The target is a type II toxin-antitoxin system RelE/ParE family toxin from Streptomycetaceae.

Target sequence: MSRYRITYSHRAETGLASLAPGVRTQVESQIARSVGNDPYGHGSAPVGKDKDLRDATIGRFVIIRYKITSNALVVTVLRAVAPW

Starting nanobody, numbered sequentially along the chain: QVQLVESGGGVVQTGDSLMLSCTVSGHISSIDIVGWFRQTPRKQREFVAAIFVSTGATIYGNSVKGRFTVSRDNAKNMVYLRMNSLKPEDTAVYFCAVKIFTDDSSDVFSSYDYWGQGTQVTVSS

Predicted complex (target, then binder):
């Protein structure tokens, strides 16, 4: 359904596993709807000089870092952390 | 290395406002998150608020939402916690902390990497 296919690194999977299952499902759904449709969108910012390495806050739960492979229409979520 | 110094703590009355400052120095380019936590002697350290450096987004703990505001002054490398409508239960030592984002997998599940010394806030009835 989203424009980009979302994949998760092992590190990102482990970070998401630390969340309660309902929270994890909500976070993954929000990533698909927001980042998956507009990975360069206003809620994200580039990390340093790499425009394809980005941070975004997902809901009020987590910050993610992800890499865009635009010629393949893939987003790889590299890390997911909660502030607490 | 990153150094954090909190300031602005003190004794105030219920209903007062107070602003805490966190001065951040050192190798600041890799900071992901600046967070505020508080500690009382009998409880685990409680999350208060955080600001995400890359987006400027803020998150608040449920007990302070609507009363506290976190903000950042990039030019001065300062992070602020404005505390309004203070209550006796807000009495605690307040700490700022930073989380460094690295590619190293050892940091994926860690707590905050650097902590300040803390500043005491006491709210009298």
């Amino acid at each position: 359904m989203s424009r980009y296919r979302i994949t998760y690194s092992h590190r990102a999977e482990t970070g998401l596993a630390s969340l309660a299952p309902g929270v994890r499902t909500q976070v993954e759904s929000q990533i698909a709807r927001s980042v998956g449709n507009d990975p360069y969108g206003h809620g994200s910012a580039p990390v340093g000089k790499d425009k394809d390495l980005r941070d975004a806050t997902i809901g009020r739960f987590v910050i993610i870092r992800y890499k865009i492979t635009s010629n393949a229409l893939v987003v790889t979520v590299l890390r997911a952390v909660a502030p607490w | 290395q990153v150094q954090l110094v909190e300031s602005g703590g003190g004794v105030v009355q219920t209903g007062d406002s107070l602003m805490l400052s966190c001065t951040v120095s050192g190798h600041i380019s890799s900071i992901d998150i600046v967070g505020w936590f508080r500690q009382t002697p009998r409880k685990q350290r409680e999350f208060v608020a955080a600001i995400f450096v890359s987006t400027g987004a803020t998150i608040y703990g449920n007990s302070v939402k609507g009363r506290f505001t976190v903000s950042r002054d990039n030019a001065k490398n300062m992070v602020y916690l404005r505390m309004n409508s203070l209550k006796p239960e807000d009495t605690a030592v307040y700490f700022c902390a930073v989380k460094i984002f690295t590619d190293d997998s050892s940091d994926v599940f860690s707590s905050y990497d650097y902590w300040g010394q803390g500043t005491q806030v006491t709210v009298s009835s």

All structures and effects described here are computed, not measured, with each predicted complex judged at its binding interface.

What does I100L, in the nanobody's CDR3, do to the starting design?

The change is disfavored by the calculation. I100 only grazes target R79, yet with leucine the model cannot place the nanobody reliably. So light a contact does not explain the result. The starting design remains the parent.

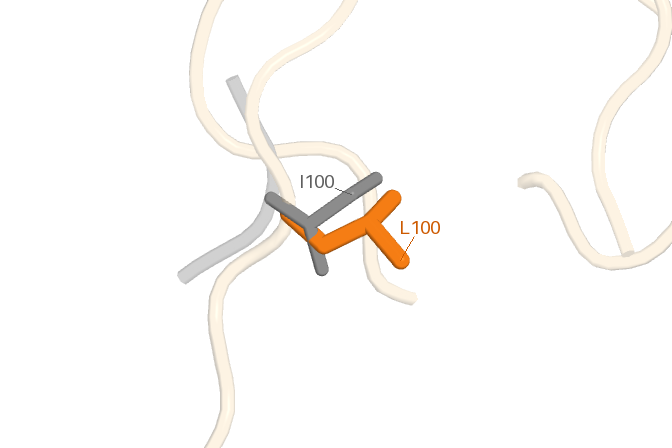
Close-up of I100L, with the old side chain gray and the new one orange; target residues, blue in these close-ups, are too distant to be drawn here. Dashes in these pictures mark polar contacts in a single prediction; only those that persist from model to model count as bonds in the text.

How does I33A in CDR1 compare with the parent?

Predicted affinity is lower. I33 sits at the edge of a nonpolar patch formed by target I63, V81 and P83, and the alanine mutant has no dependable binding position. The larger side chain may help fill that edge or support its own loop.

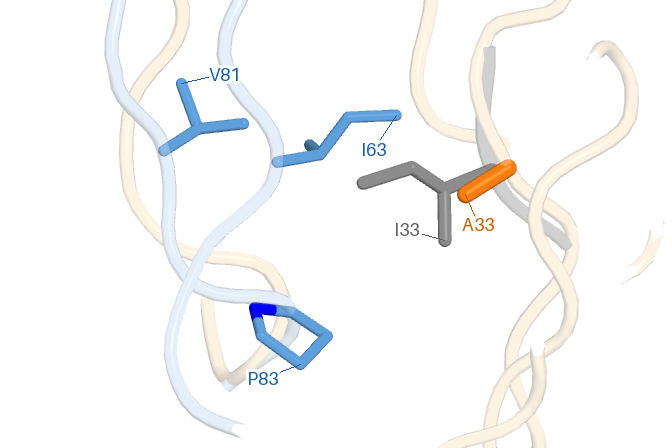
I33A laid onto the parent's pose, with target I63, V81 and P83.

What happens with S54Y in CDR2?

This mutant is expected to be a weaker binder. S54 rests against target D55 and hydrogen bonds to it, whereas with tyrosine the docking becomes uncertain. The long aromatic side chain probably cannot reproduce serine's short-range bond.

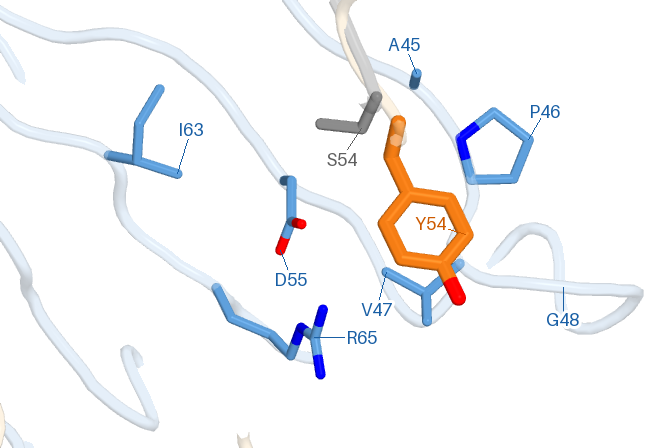
S54Y, with target residues including V47, D55 and R65.

How does the model respond to K99E in CDR3?

The change is computed to be unfavorable. K99 lies against target V81, and the glutamate mutant finds no convincing placement. Reversing the charge while shortening the side chain may spoil that fit, though the contact alone cannot say which matters.

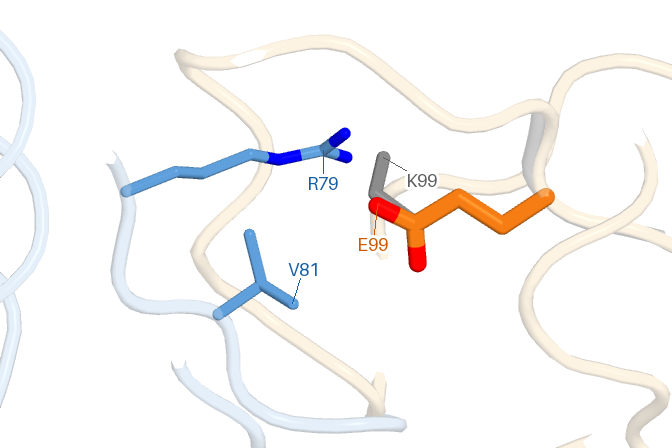
K99E laid onto the parent's pose, with target R79 and V81.

What is the joint effect of F52D/T102D/D104E/Y112F, spanning CDR2 and CDR3?

The mutant is less likely to bind, by the model, and its position on the target is unresolved. In the parent, F52 covers target I63 and P83, while Y112 leans on P83 and hydrogen bonds to its backbone. T102 and D104 merely brush target R79 and R11, respectively. Putting a charge against nonpolar residues and removing the tyrosine hydroxyl are both plausible costs, but no change is tested alone.

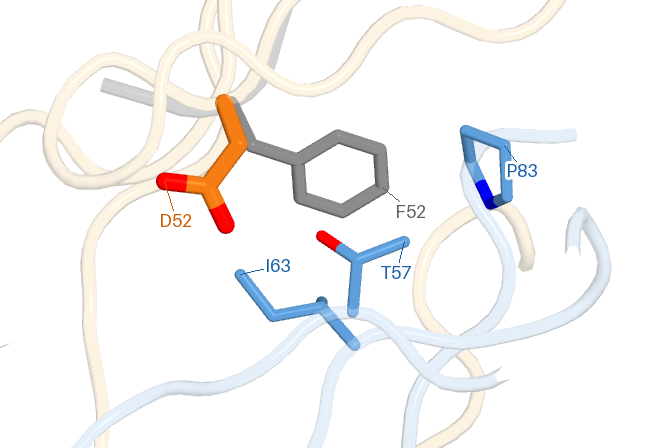
F52D laid onto the parent's pose, with target T57, I63 and P83.

Where does S54G in CDR2 leave the design?

Predicted affinity drops, and no trustworthy complex emerges. Glycine has no side chain to bond with target D55 and may also loosen the loop. Together with S54Y, this suggests that the parent's pose relies on the serine's hydrogen bond.

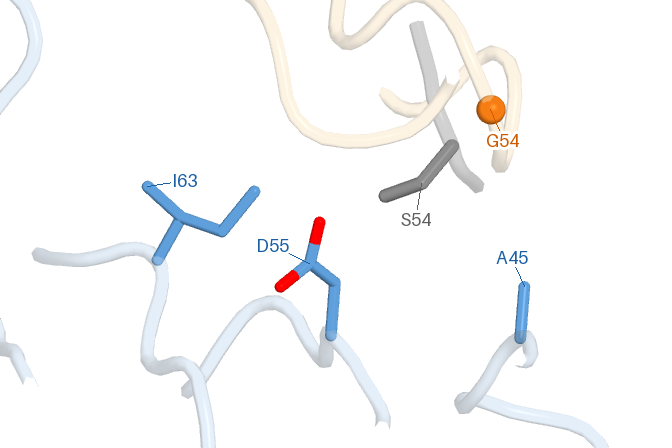
S54G laid onto the parent's pose, with target A45, D55 and I63.

What comes of F109L in CDR3?

Predicted affinity is about the same. F109 skims target R11, while L109 settles against target G15, L19, V81 and A82, and nanobody D104 gains a backbone hydrogen bond to R11. Leucine suits that nonpolar surface, but the added contacts bring no clear advantage, and the change is not kept.

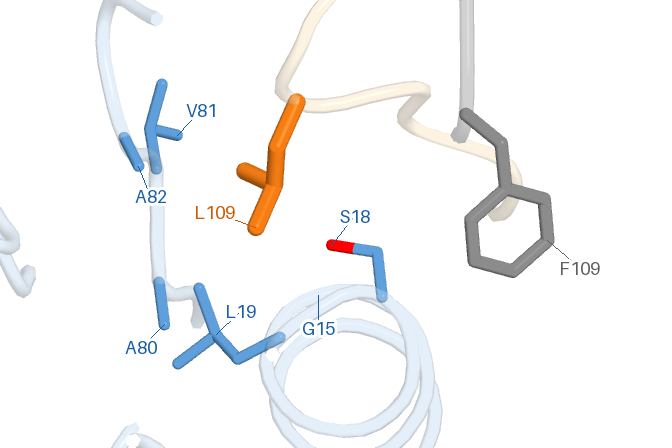
F109L, with the parent laid onto the new pose and target residues including G15, L19, V81 and A82.

How does S105Y, also in CDR3, fare?

The calculation disfavors it. S105 makes only glancing contact with target R11, and the tyrosine mutant cannot be docked with confidence. The ring may crowd the loop or the target, although the contacts do not establish a cause.

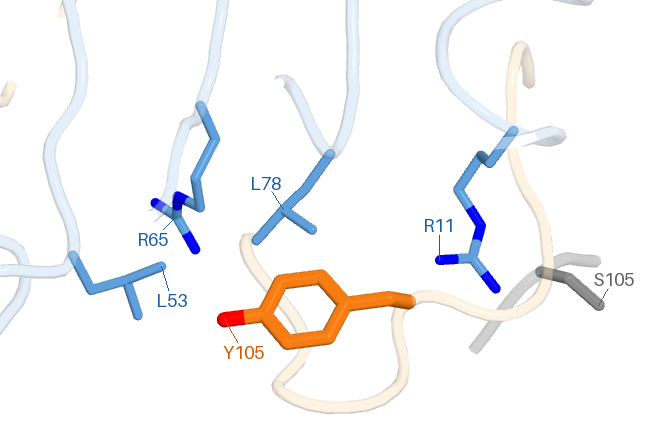
S105Y laid onto the parent's pose, with target R11, L53, R65 and L78.

What does A57D in CDR2 do?

The change is computed to be neutral. Nanobody A57 hardly reaches target T57, whereas aspartate presses against it and forms a hydrogen bond. Elsewhere, nanobody I33 meets target P83, and K99 bonds to the backbone of target A82. The cost of taking water away from the new charge may offset these gains. The parent is retained.

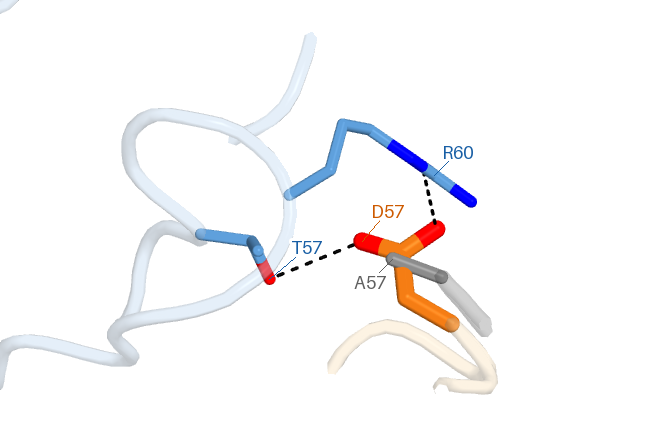
A57D, with target T57 and R60.

What follows from I59D/K99R/I100D/F101W, across CDR2 and CDR3?

A weaker binder is expected, with no well-defined pose. In the parent, I59 lies against target R60 and P83, K99 against V81, and F101 against R65 and R79, while I100 just reaches R79. Two aliphatic side chains become acids and two other residues grow, so several fits could be disturbed, and none can be singled out.

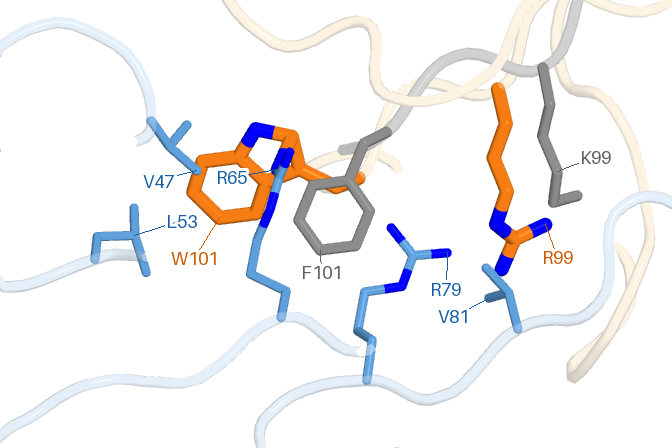
F101W and K99R, with target residues including R65, R79 and V81.

What is the effect of T55S in CDR2?

Predicted affinity is much higher, and the pose shifts. Nanobody T55 hydrogen bonds to target T57, but S55 bonds to target D55 instead and nestles against it and V47. Nanobody S54 gives up its own bond to D55, gaining one to target R65 and a backbone-to-backbone bond with target G48. Nanobody F52 trades target P83 for V81, and D32 loses its salt bridge to target R65.

Dropping threonine's methyl group while keeping the hydroxyl plausibly lets CDR2 sit closer to the target loop around V47. This mutant becomes the parent.

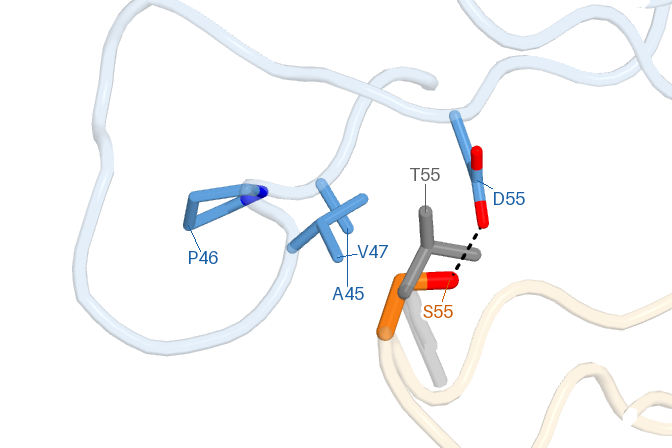
T55S, with the parent laid onto the new pose and target A45, P46, V47 and D55.

On this parent, what does D107S in CDR3 do?

It makes the nanobody less likely to bind, by the model. In the shifted pose, D107 forms salt bridges with target R11 and R79 and touches V81, while serine holds no lasting contact. Nanobody F101 also loses target R79, and S105 loses its hydrogen bonds to R11. The negative charge appears to anchor this stretch of CDR3 to the arginines, and D107 stays.

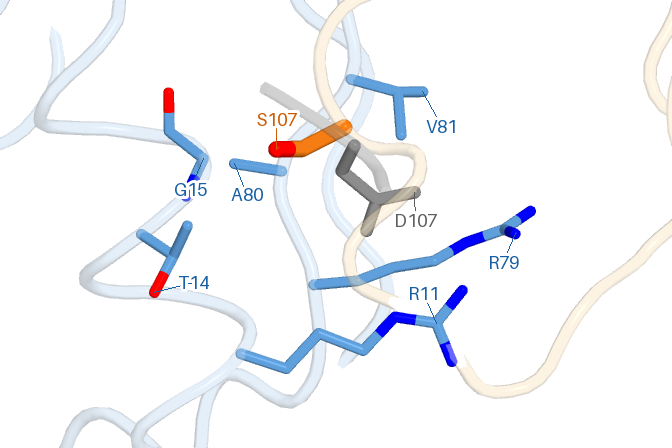
D107S, with target residues including R11, R79 and V81.

What does the calculation make of I59G in CDR2?

The change is strongly disfavored. I59 now lies against target T57, R60, F61, I63 and P83, and with glycine the model no longer settles on a binding mode. Removing the side chain probably empties a largely nonpolar junction. The earlier mutant containing I59D is consistent with this, though it does not isolate the position.

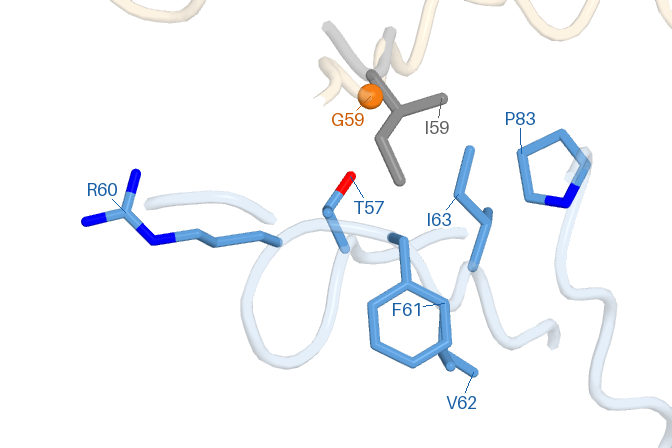
I59G, with target residues including R60, F61, I63 and P83.

How does V108S in CDR3 turn out?

This mutant is expected to be a stronger binder. V108 rests on T14 in a target helix, whereas serine only lightly touches nearby G15 and S18. No new bond accounts for the gain. A small polar residue may simply suit this edge better, or let the loop relax. The change joins T55S in the parent.

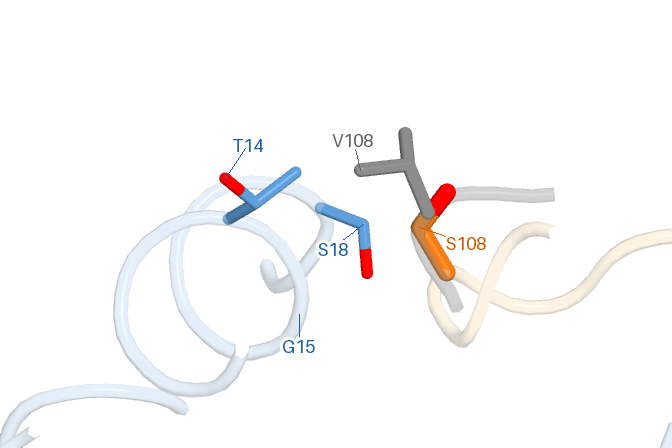
V108S, with target T14, G15 and S18.

What difference does A57V make in CDR2?

The calculation shows essentially none. Nanobody A57 touches target I63, and valine keeps that contact while also reaching target D55. As with A57D in the earlier pose, extra contact brings no clear benefit, suggesting a tolerant position. The parent is unchanged.

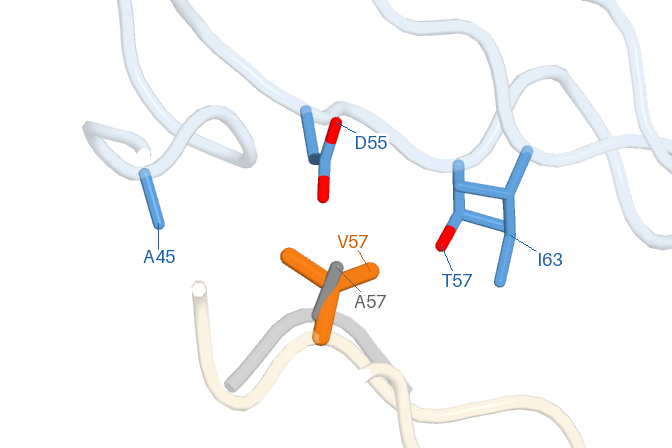
A57V, with target A45, D55, T57 and I63.

What results from F52L/S54K/A57V/D113L, in CDR2 and CDR3?

The combination is computed to be favorable. L52 keeps phenylalanine's contact with target I63 but exchanges V81 for D55. K54 preserves the backbone bond to target G48 and lies along V47, although it replaces serine's hydrogen bond to target R65 with a nearby like charge. Nanobody V57 meets target D55 instead of I63, and position 113 has no stable target contact before or after.

Elsewhere, nanobody D32 switches its salt bridge from target R79 to R65, S55 reaches target A45, and K99 bonds to the backbone of target A82. Target R11 loses its contact with F101 and its bond to the S105 backbone.

A57V alone is neutral, so the gain presumably involves the other changes, whose shares cannot be separated. Position 54 may accept a long side chain here because S55 has taken over the bond to target D55. All four changes are kept.

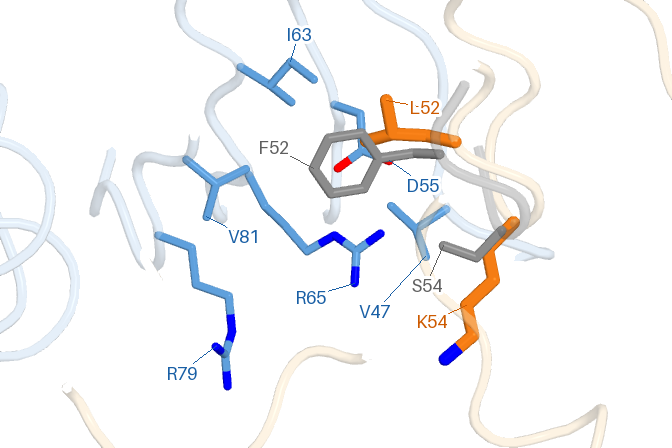
F52L and S54K, with target residues including V47, D55, I63 and R65.

The best design overall carries F52L/S54K/T55S/A57V/V108S/D113L. It has a confidently modelled interface and is expected to be a much stronger binder than the starting nanobody.

Final sequence: QVQLVESGGGVVQTGDSLMLSCTVSGHISSIDIVGWFRQTPRKQREFVAAILVKSGVTIYGNSVKGRFTVSRDNAKNMVYLRMNSLKPEDTAVYFCAVKIFTDDSSDSFSSYLYWGQGTQVTVSS

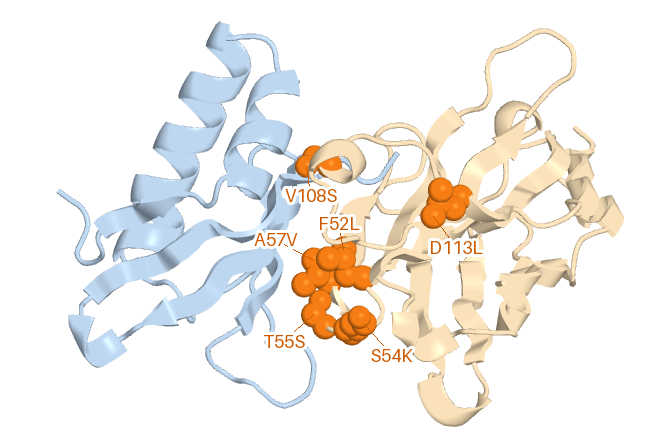
The final complex, with the target pale blue, the nanobody pale orange and side chains that differ from the start as orange spheres.

For this target, the predictions favor a small hydroxyl side chain at nanobody position 55, bonding to target D55 beside V47, with the backbone of position 54 meeting target G48. They also favor a sizeable nonpolar residue at 59, against target F61 and P83, and an acid at 107 facing target R79. Serine is preferred to valine at 108, while 57 is permissive.

The rest of the modelled interface uses similar chemistry, though these roles are mostly not tested singly. Nanobody D32 pairs with target R65, L52 covers target I63, and F101 lies across target R65, R79 and V81. Nanobody F37, F47 and Y112 supply aromatic surface around the target's P83 and W84 tail, and K99 and Y112 hydrogen bond to the backbone there.

The predictions argue against stripping the side chain at 59 or removing the charge at 107. In the starting pose, they also disfavor I33A, K99E, I100L, S105Y, and glycine or tyrosine at 54. Added contacts alone do not ensure higher predicted affinity, and a position's preferences may change once the pose moves.